Antibody substitutions against the head-tail adaptor protein

Target, the head-tail adaptor protein: MRDPRKNPVPGDVLTRFGTTREVTATKQNDRGTVTNVVYRHPAVDLPETEATIASWRGWAKQDAMVVREGTA

Starting Fv, with heavy (HC) and light (LC) chains each numbered sequentially: VH: QVQLVQSGAEVKKPGSSVKVSCKASGYTFDDFFMHWVRQAPGQGLEWIGVILPENGNLAYNQKFKGRATITADKSTSTAYMELSSLRSEDTAVYYCARVPDAFYYSKHVPGVWGQGTLVTVSS VL: QIQLTQSPSSLSASVGDRVTITCSASSSISGVYWYQQKPGKAPKAWIYKTDILASGVPSRFSGSGSGTDYTLTISSLQPEDFATYYCQQIQKVPATFGGGTKVEIK

In silico complex, binder last:
């Protein structure tokens, strides 16, 4: 079972406290391992933001809830 | 005990700049959108811009782009709004406000407004 | 930008009356925030995302709506409800406020 907090894919939506992130893309290395996550804030029209997978996981571990899973 | 405490009132001459501070306490400053809003005497509310301190992402009302600069200092939990090239029509009370993204979050994270900072622009 | 038109701009009603304030968006949005502002005071968050009451807001207040049409309702107006109410959208930059509705008690 995939955990979006650890292994995000496009379409995943997570919320933590007062902010919500929607994954719009991921970037991978040559082995297909996700290295970066591109996301937006669906409730506020801000530019897309890019985080490393480590930064994403750090954010998500602090009580993020999965609102919606995307399709792999 | 969530508080936003703003800097004191200012009287400015046309053409000068003002920098209003907004110190947050009682919550994790980085995690919440911080909005800046002003209200001219007897008028409604006007949005200036927003910042998310966690990642520095921000947006401005185009009306103020080029004159407004919004920043956040995570180490002091303080947001700033600087407005340059002041005119008499910039006379207003300036507010900072924490507005949580309640799109998927159900409750108990209240929006909080600072007390307001009166900026008077006169010659 | 998304224009929010509040109606009415002001109203006067008796204690116990049902009051409805509308907020119409120029294009479809996913919800509005509502604020209460009393004279000389900062606005207070009142209703989040259309229908979620802020902590401490009396249950006589409710919000509803979708798409372009949103409402704030006070089921039984009380003297302490004298204030100006603003709707706001933050989904599209620039975030915009409605023009406000001033509620006066007869």
């Amino acid at each position: 079972m995939r955990d979006p907090r650890k292994n995000p894919v496009p379409g995943d939506v997570l919320t933590r406290f007062g902010t919500t992130r929607e994954v719009t893309a991921t970037k991978q290395n040559d082995r297909g391992t996700v290295t970066n996550v591109v996301y937006r804030h669906p409730a506020v029209d801000l530019p897309e933001t890019e985080a490393t997978i480590a930064s994403w996981r750090g954010w998500a571990k602090q009580d993020a809830m999965v609102v919606r899973e995307g399709t792999a | 005990q969530v508080q936003l405490v703003q800097s004191g009132a200012e009287v400015k001459k046309p053409g000068s700049s003002v920098k209003v501070s907004c110190k947050a306490s009682g919550y994790t400053f980085d995690d919440f959108f911080m909005h800046w809003v002003r209200q001219a005497p007897g008028q409604g509310l006007e949005w200036i811009g927003v910042i998310l301190p966690e990642n520095g992402n921000l947006a401005y009302n185009q009306k103020f782009k080029g004159r407004a600069t919004i920043t956040a200092d995570k180490s002091t939990s303080t947001a700033y709004m600087e407005l340059s090239s002041l005119r008499s029509e910039d006379t207003a009370v300036y507010y900072c406000a924490r507005v949580p993204d309640a799109f998927y979050y159900s409750k108990h994270v209240p929006g909080v407004w600072g007390q307001g900072t009166l900026v008077t622009v006169s010659s | 930008q998304i224009q929010l038109t509040q109606s009415p701009s002001s109203l006067s009603a008796s204690v116990g009356d049902r009051v409805t304030i509308t907020c119409s968006a120029s294009s479809s949005i996913s919800g509005v925030y509502w604020y209460q502002q009393k004279p000389g005071k900062a606005p207070k968050a009142w209703i989040y995302k259309t229908d979620i009451l802020a902590s401490g807001v009396p249950s006589r207040f409710s919000g509803s709506g979708s798409g372009t049409d949103y409402t704030l309702t006070i089921s039984s107006l009380q003297p302490e409800d004298f204030a100006t109410y603003y709707c706001q959208q933050i989904q599209k930059v620039p975030a915009t406020f409605g023009g406000g509705t001033k509620v006066e008690i007869k």

All structures and outcomes here are computed predictions, not measurements from an assay.

1. Problem: HC F33 rests on target T19, H41, V44 and L46, HC L52 on T19 and H41, and LC I90 on V44. What does HC F33->V/HC L52->N/LC I90->F do to predicted affinity? Solution: It reduces it sharply, so the starting design remains the current lead. No reliable pose emerges. Shrinking two hydrophobic side chains may hollow out the interface, though no substitution is tested alone.

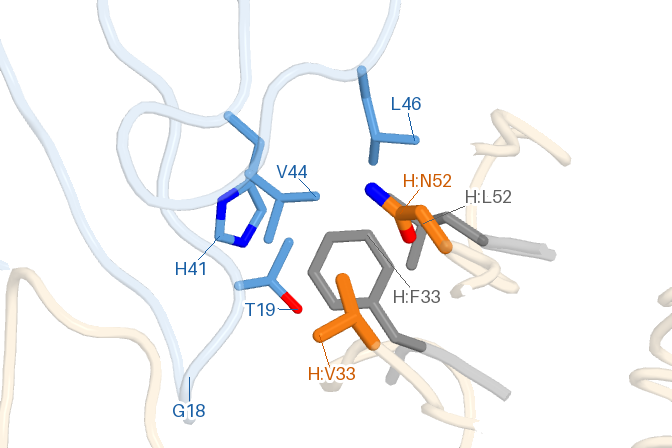
HC F33->V/HC L52->N near target T19, H41, V44 and L46, with old side chains gray, new ones orange and target residues blue. These views use one predicted model apiece and draw its polar contacts as dashes; the description keeps to bonds found in a majority of the models.

2. Problem: HC E54 forms a salt bridge with target R21, HC Y105 grazes target T15 and F17, and LC I90 meets target V44. True or false: mutant HC E54->H/HC Y105->W/LC I90->L and the current lead are predicted to bind about equally? Solution: False; modelled binding is far worse. The pose is uncertain, but losing the charge opposite R21 is one plausible cause.

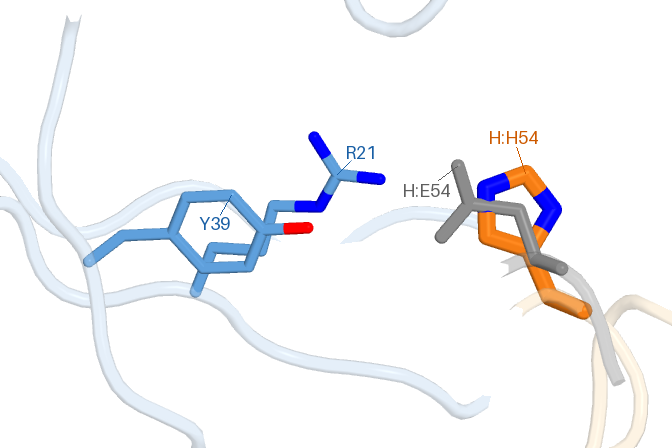
HC E54->H beside target R21 and Y39.

3. Problem: HC D101 hydrogen-bonds to target G18 and T20 and lies against T19 and A43. Up, down or flat: predicted binding after HC D101->S? Solution: Far down, with no dependable pose. Serine may be too short to keep the bonds to T20.

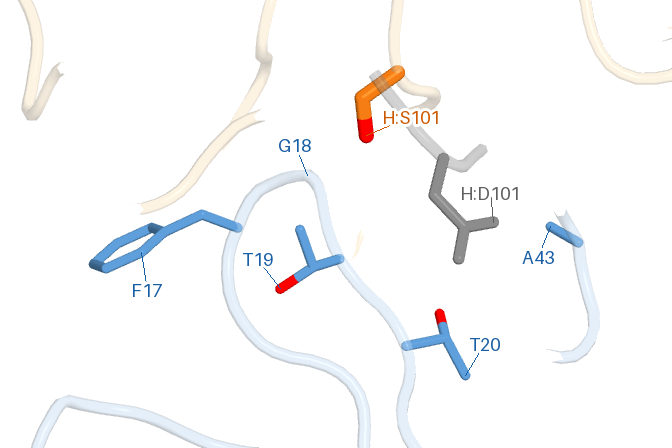
HC D101->S, overlaid on the earlier pose, near target G18, T19, T20 and A43.

4. Problem: HC D101 bonds to target G18 and T20, HC F103 touches target A43, and LC Q91 shares a backbone hydrogen bond with target D45. Should we expect HC D101->N/HC F103->Y/LC Q91->K to change binding? Solution: Yes, predicted binding improves greatly, and this mutant becomes the current lead. HC N101 keeps a bond to T20, and HC Y103 meets target P42. LC K91 bonds to the P42 backbone, and both it and LC K92 form salt bridges with D45. This pairing may outweigh repulsion from nearby target R40, but the three substitutions cannot be separated here.

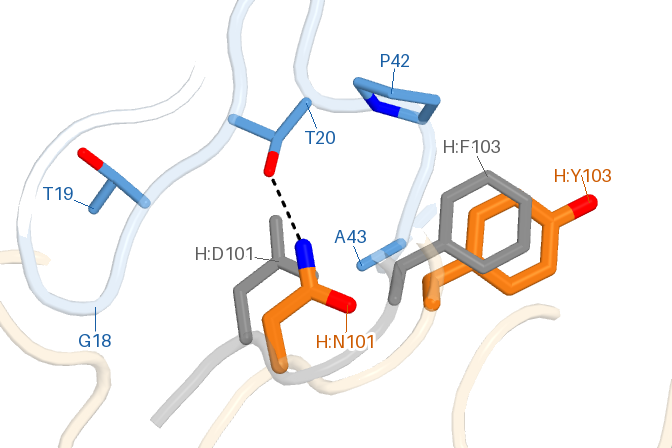
HC D101->N/HC F103->Y near target T20, P42 and A43.

5. Problem: HC N57 touches target L46 and hydrogen-bonds to target T49 and the P47 backbone. Predict the direction in which HC N57->V shifts affinity. Solution: Neither; computed affinity is about the same, and the current lead stays. Valine keeps the L46 contact and loses both bonds, suggesting that they add little or that hydrophobic packing compensates.

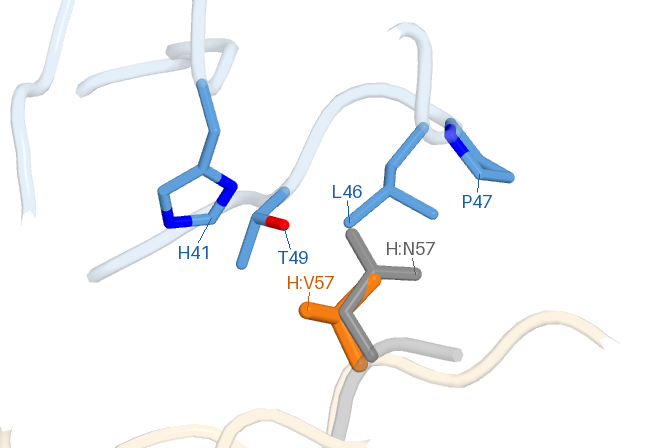
HC N57->V beside target L46, P47 and T49.

6. Problem: LC V93 only brushes target V44 and D45. What does LC V93->K do to predicted affinity? Solution: It reduces it greatly. The lysine skims D45 without forming a salt bridge, while LC K91 loses its contacts with target P42 and A43. A third consecutive lysine may unsettle the loop through charge repulsion.

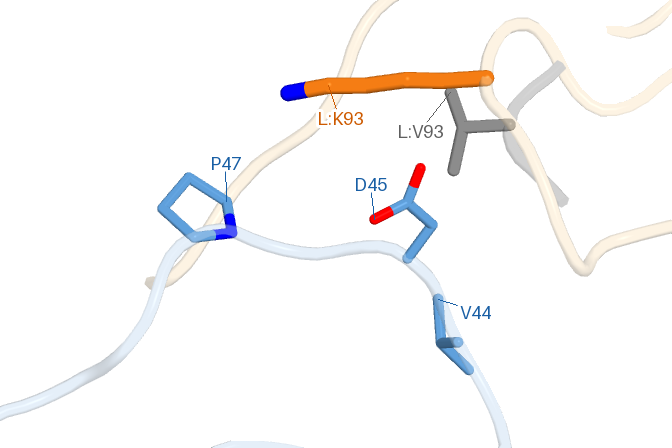
LC V93->K near target V44, D45 and P47.

7. Problem: HC S106 grazes target F17, LC I90 grazes target A43 and V44, and LC K91 engages target P42 and D45. True or false: HC S106->L/LC I90->L/LC K91->Q leaves predicted binding about equal? Solution: False; it is worse. Neither leucine makes a firm contact, and both salt bridges to D45 disappear, which may account for the decline.

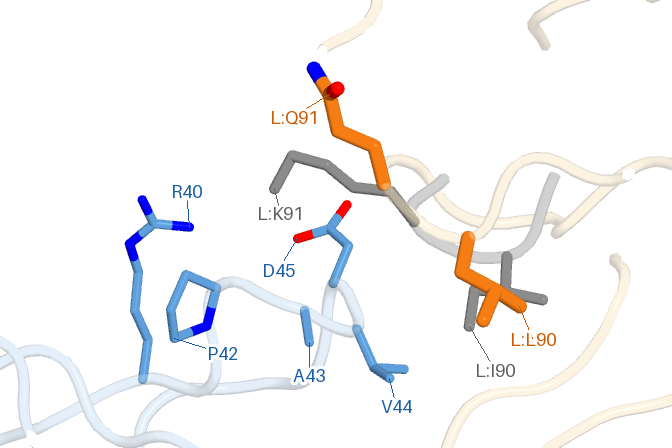
LC I90->L/LC K91->Q near target P42, A43, V44 and D45.

8. Problem: HC N55 bonds to target Y39, HC N101 bonds to target T20, and HC Y103 rests on target P42. Up, down or flat: modelled binding after HC N55->P/HC N101->S/HC Y103->H? Solution: Down. The histidine engages target F17, but the Y39 and T20 bonds vanish, along with the salt bridge from HC E54 to target R21. The new contacts apparently fail to repay these losses.

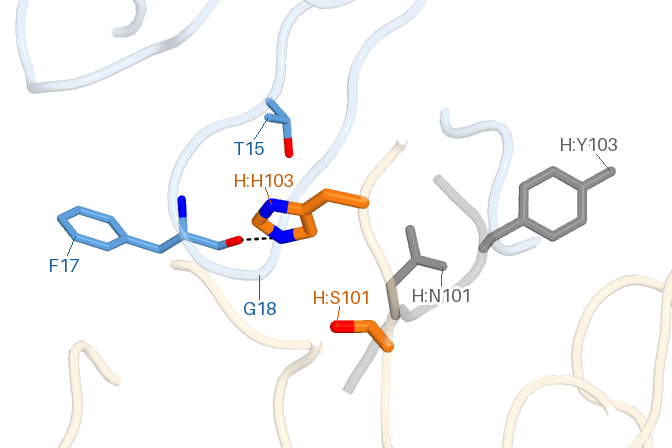
HC N101->S/HC Y103->H near target T15, F17 and G18, with the old binder overlaid on the new pose.

9. Problem: HC F32 covers target F17 and G18, HC E54 pairs with target R21, and HC Y104 touches target V13, T20, P42 and V67. Should we expect HC F32->V/HC E54->P/HC Y104->R to leave binding intact? Solution: No, predicted binding is far worse. The mutant cannot be placed reliably, perhaps because two aromatic rings and a charge pair go at once.

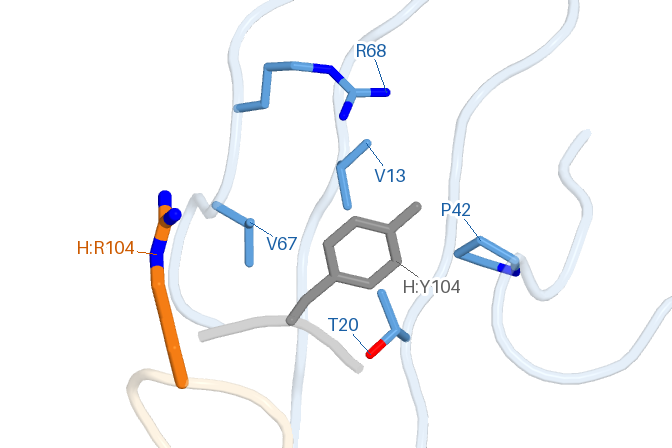
HC Y104->R, overlaid on the earlier pose, near target V13, T20, P42 and V67.

10. Problem: HC N101 bonds to target T20, while LC I90 and LC V93 lightly touch the stretch around target V44. Predict how HC N101->V/LC I90->W/LC V93->I shifts affinity. Solution: Computed affinity drops steeply, and no trustworthy pose remains. Valine's side chain cannot hydrogen-bond and tryptophan may crowd the interface; either could contribute.

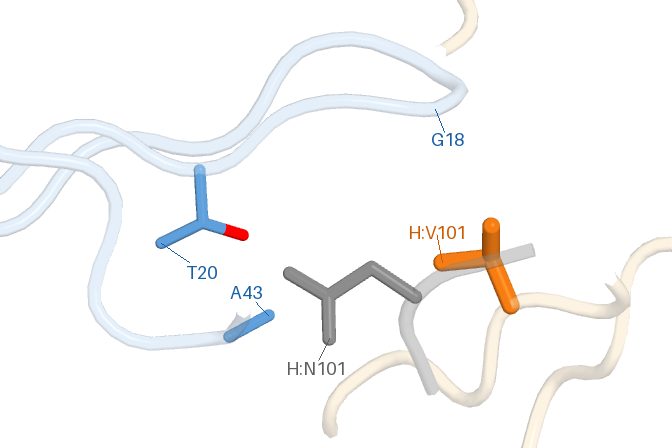
HC N101->V near target G18, T20 and A43.

11. Problem: HC F32 contacts target F17 and G18, HC N55 bonds to target Y39, and LC K91 pairs with target D45. What does HC F32->N/HC N55->L/LC K91->W do to predicted affinity? Solution: It reduces it severely. Of those contacts, only the one with F17 survives, and HC E54 also loses target R21. The damage is probably spread over several loops.

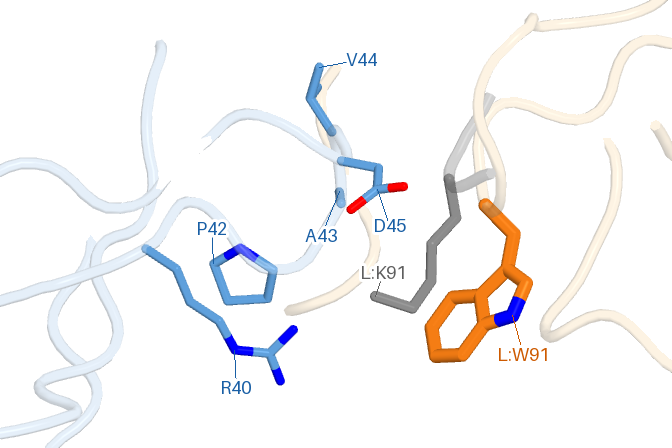
LC K91->W near target R40, P42, A43 and D45.

12. Problem: HC Y105 has no consistent contact with the target. True or false: mutant HC Y105->F and the current lead are predicted to bind about equally? Solution: True, so the tyrosine stays. Phenylalanine settles against target M65, but this contact and the lost hydroxyl appear to have little net effect.

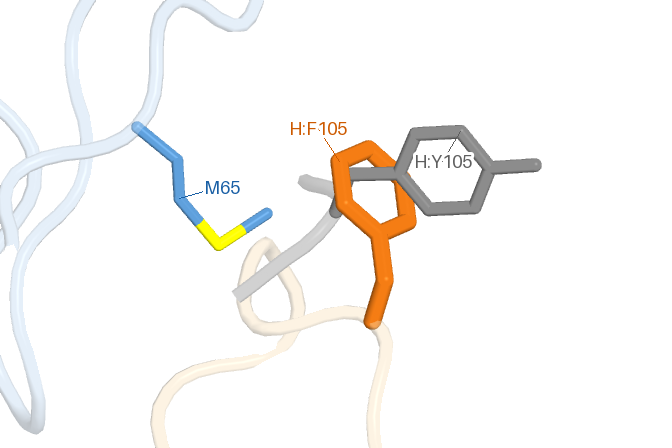
HC Y105->F beside target M65, with the old binder overlaid on the new pose.

13. Problem: HC F33 sits among target T19, H41, V44 and L46. Up, down or flat: predicted binding after HC F33->Y? Solution: Far down. Tyrosine gains a hydrogen bond to H41, but HC L52 loses its contact with that residue and HC N55 its bond to target Y39. This largely hydrophobic site seems unable to take a hydroxyl without displacing neighbours.

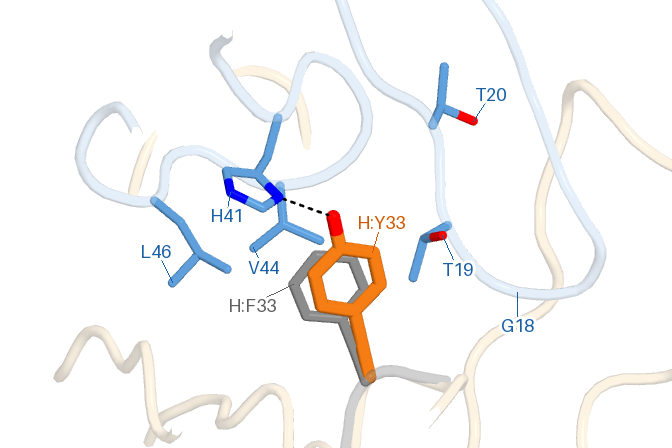
HC F33->Y among target T19, H41, V44 and L46.

14. Problem: HC F32 lies on target F17 and G18, HC Y103 lies on target P42, and HC Y105 has no regular partner. Should we expect HC F32->I/HC Y103->H/HC Y105->R to change binding? Solution: Yes, modelled binding is much worse. Isoleucine keeps only F17, while histidine and arginine merely graze target T15 and M65, respectively. Lost aromatic packing is a likely cause.

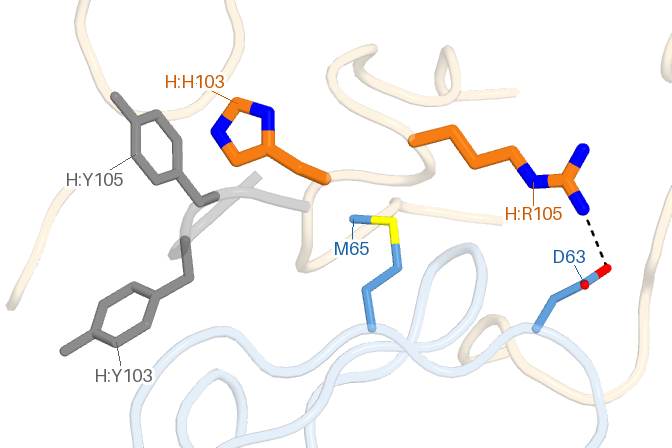
HC Y103->H/HC Y105->R near target D63 and M65, with the old binder overlaid on the new pose.

15. Problem: LC K91 bonds to the backbone of target P42 and forms a salt bridge with target D45. Predict how LC K91->Q alone shifts affinity. Solution: Downward; predicted affinity drops. Glutamine hardly reaches target A43 and D45, and LC K92 loses its salt bridge too. This isolates a benefit of LC K91, probably charge pairing that also positions its neighbour.

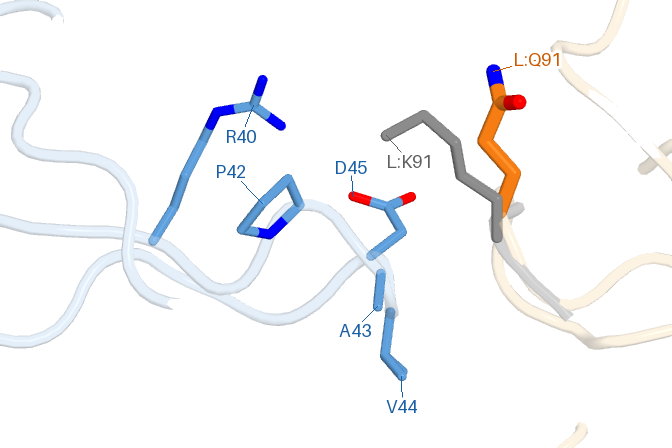
LC K91->Q near target R40, P42, A43 and D45.

16. Problem: HC N101 bonds to target T20, while LC K91 and LC K92 pair with target D45. What does HC N101->D/LC K91->Q/LC K92->N do to predicted affinity? Solution: It reduces it greatly. Aspartate recovers its original bonds to target G18 and T20, but neither salt bridge remains. The fall exceeds that for LC K91->Q alone, suggesting a further cost from one or both other substitutions.

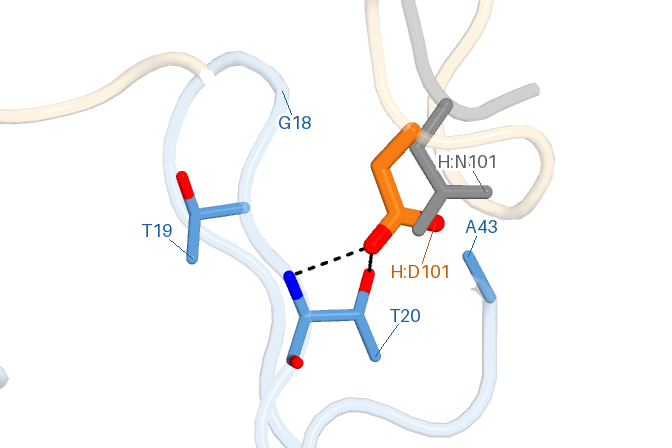
HC N101->D near target G18, T19, T20 and A43.

17. Problem: HC A102 makes no lasting contact with the target. True or false: mutant HC A102->P and the current lead are predicted to bind about equally? Solution: False; the mutant is predicted to bind better and becomes the current lead. Proline rests on target A43, while HC D31 and HC N101 gain bonds to the backbones of target G18 and R16, respectively. The ring may hold the loop in a favorable shape.

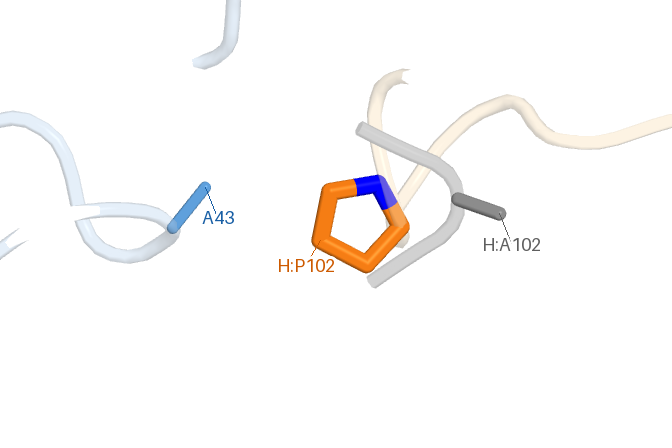
HC A102->P beside target A43.

18. Problem: HC Y103 now lies against target T20, P42 and A43. Up, down or flat: predicted binding after HC Y103->R? Solution: Far down, with no reliable pose. A flexible, charged side chain probably suits this uncharged patch less well than an aromatic ring does.

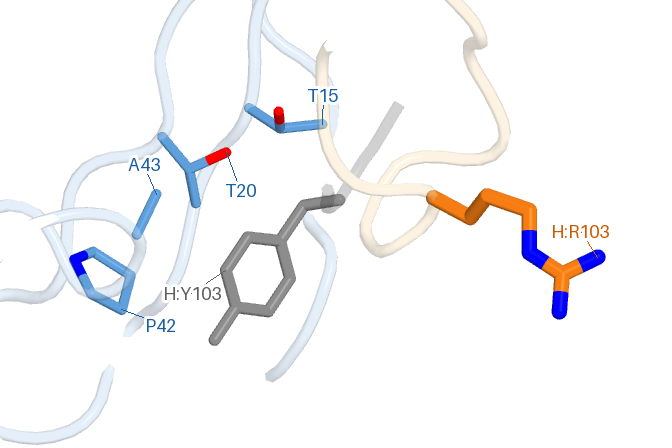
HC Y103->R, overlaid on the earlier pose, near target T20, P42 and A43.

The best design overall carries HC D101->N/HC A102->P/HC F103->Y/LC Q91->K and is predicted to bind far better than the starting design.

Final sequence: VH: QVQLVQSGAEVKKPGSSVKVSCKASGYTFDDFFMHWVRQAPGQGLEWIGVILPENGNLAYNQKFKGRATITADKSTSTAYMELSSLRSEDTAVYYCARVPNPYYYSKHVPGVWGQGTLVTVSS VL: QIQLTQSPSSLSASVGDRVTITCSASSSISGVYWYQQKPGKAPKAWIYKTDILASGVPSRFSGSGSGTDYTLTISSLQPEDFATYYCQQIKKVPATFGGGTKVEIK

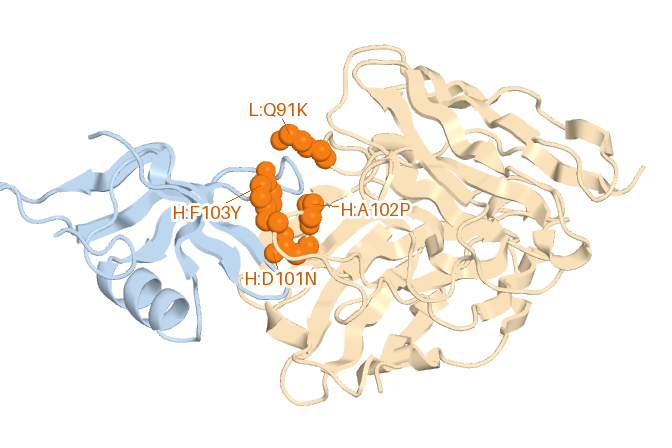
The final complex, with the target pale blue, the binder pale orange and side chains that differ from the start as orange spheres.

The predictions favor a binder with a hydrophobic centre and matched charges around it. HC F33 and HC L52 cover target T19 and H41, with the phenylalanine also reaching V44 and L46. Lysines at LC 91 and 92 pair with target D45, while acidic HC D31 and HC E54 face target R16 and R21. Of these charges, only LC K91 is tested alone.

In the third HC loop, the favored side chains are asparagine at 101 for hydrogen bonds around target T20, proline at 102 against target A43, and a large aromatic ring at 103 over target P42. Aromatic HC F32 and HC Y104 also look worth keeping, though that evidence comes from combined substitutions. HC 57 tolerates valine, and HC 105 tolerates phenylalanine.

The predictions argue against a hydroxyl on HC F33, serine at HC 101, arginine at HC 103, glutamine at LC 91 and another lysine at LC 93. An added hydrogen bond or charge seems a poor trade when it disturbs the contacts around it.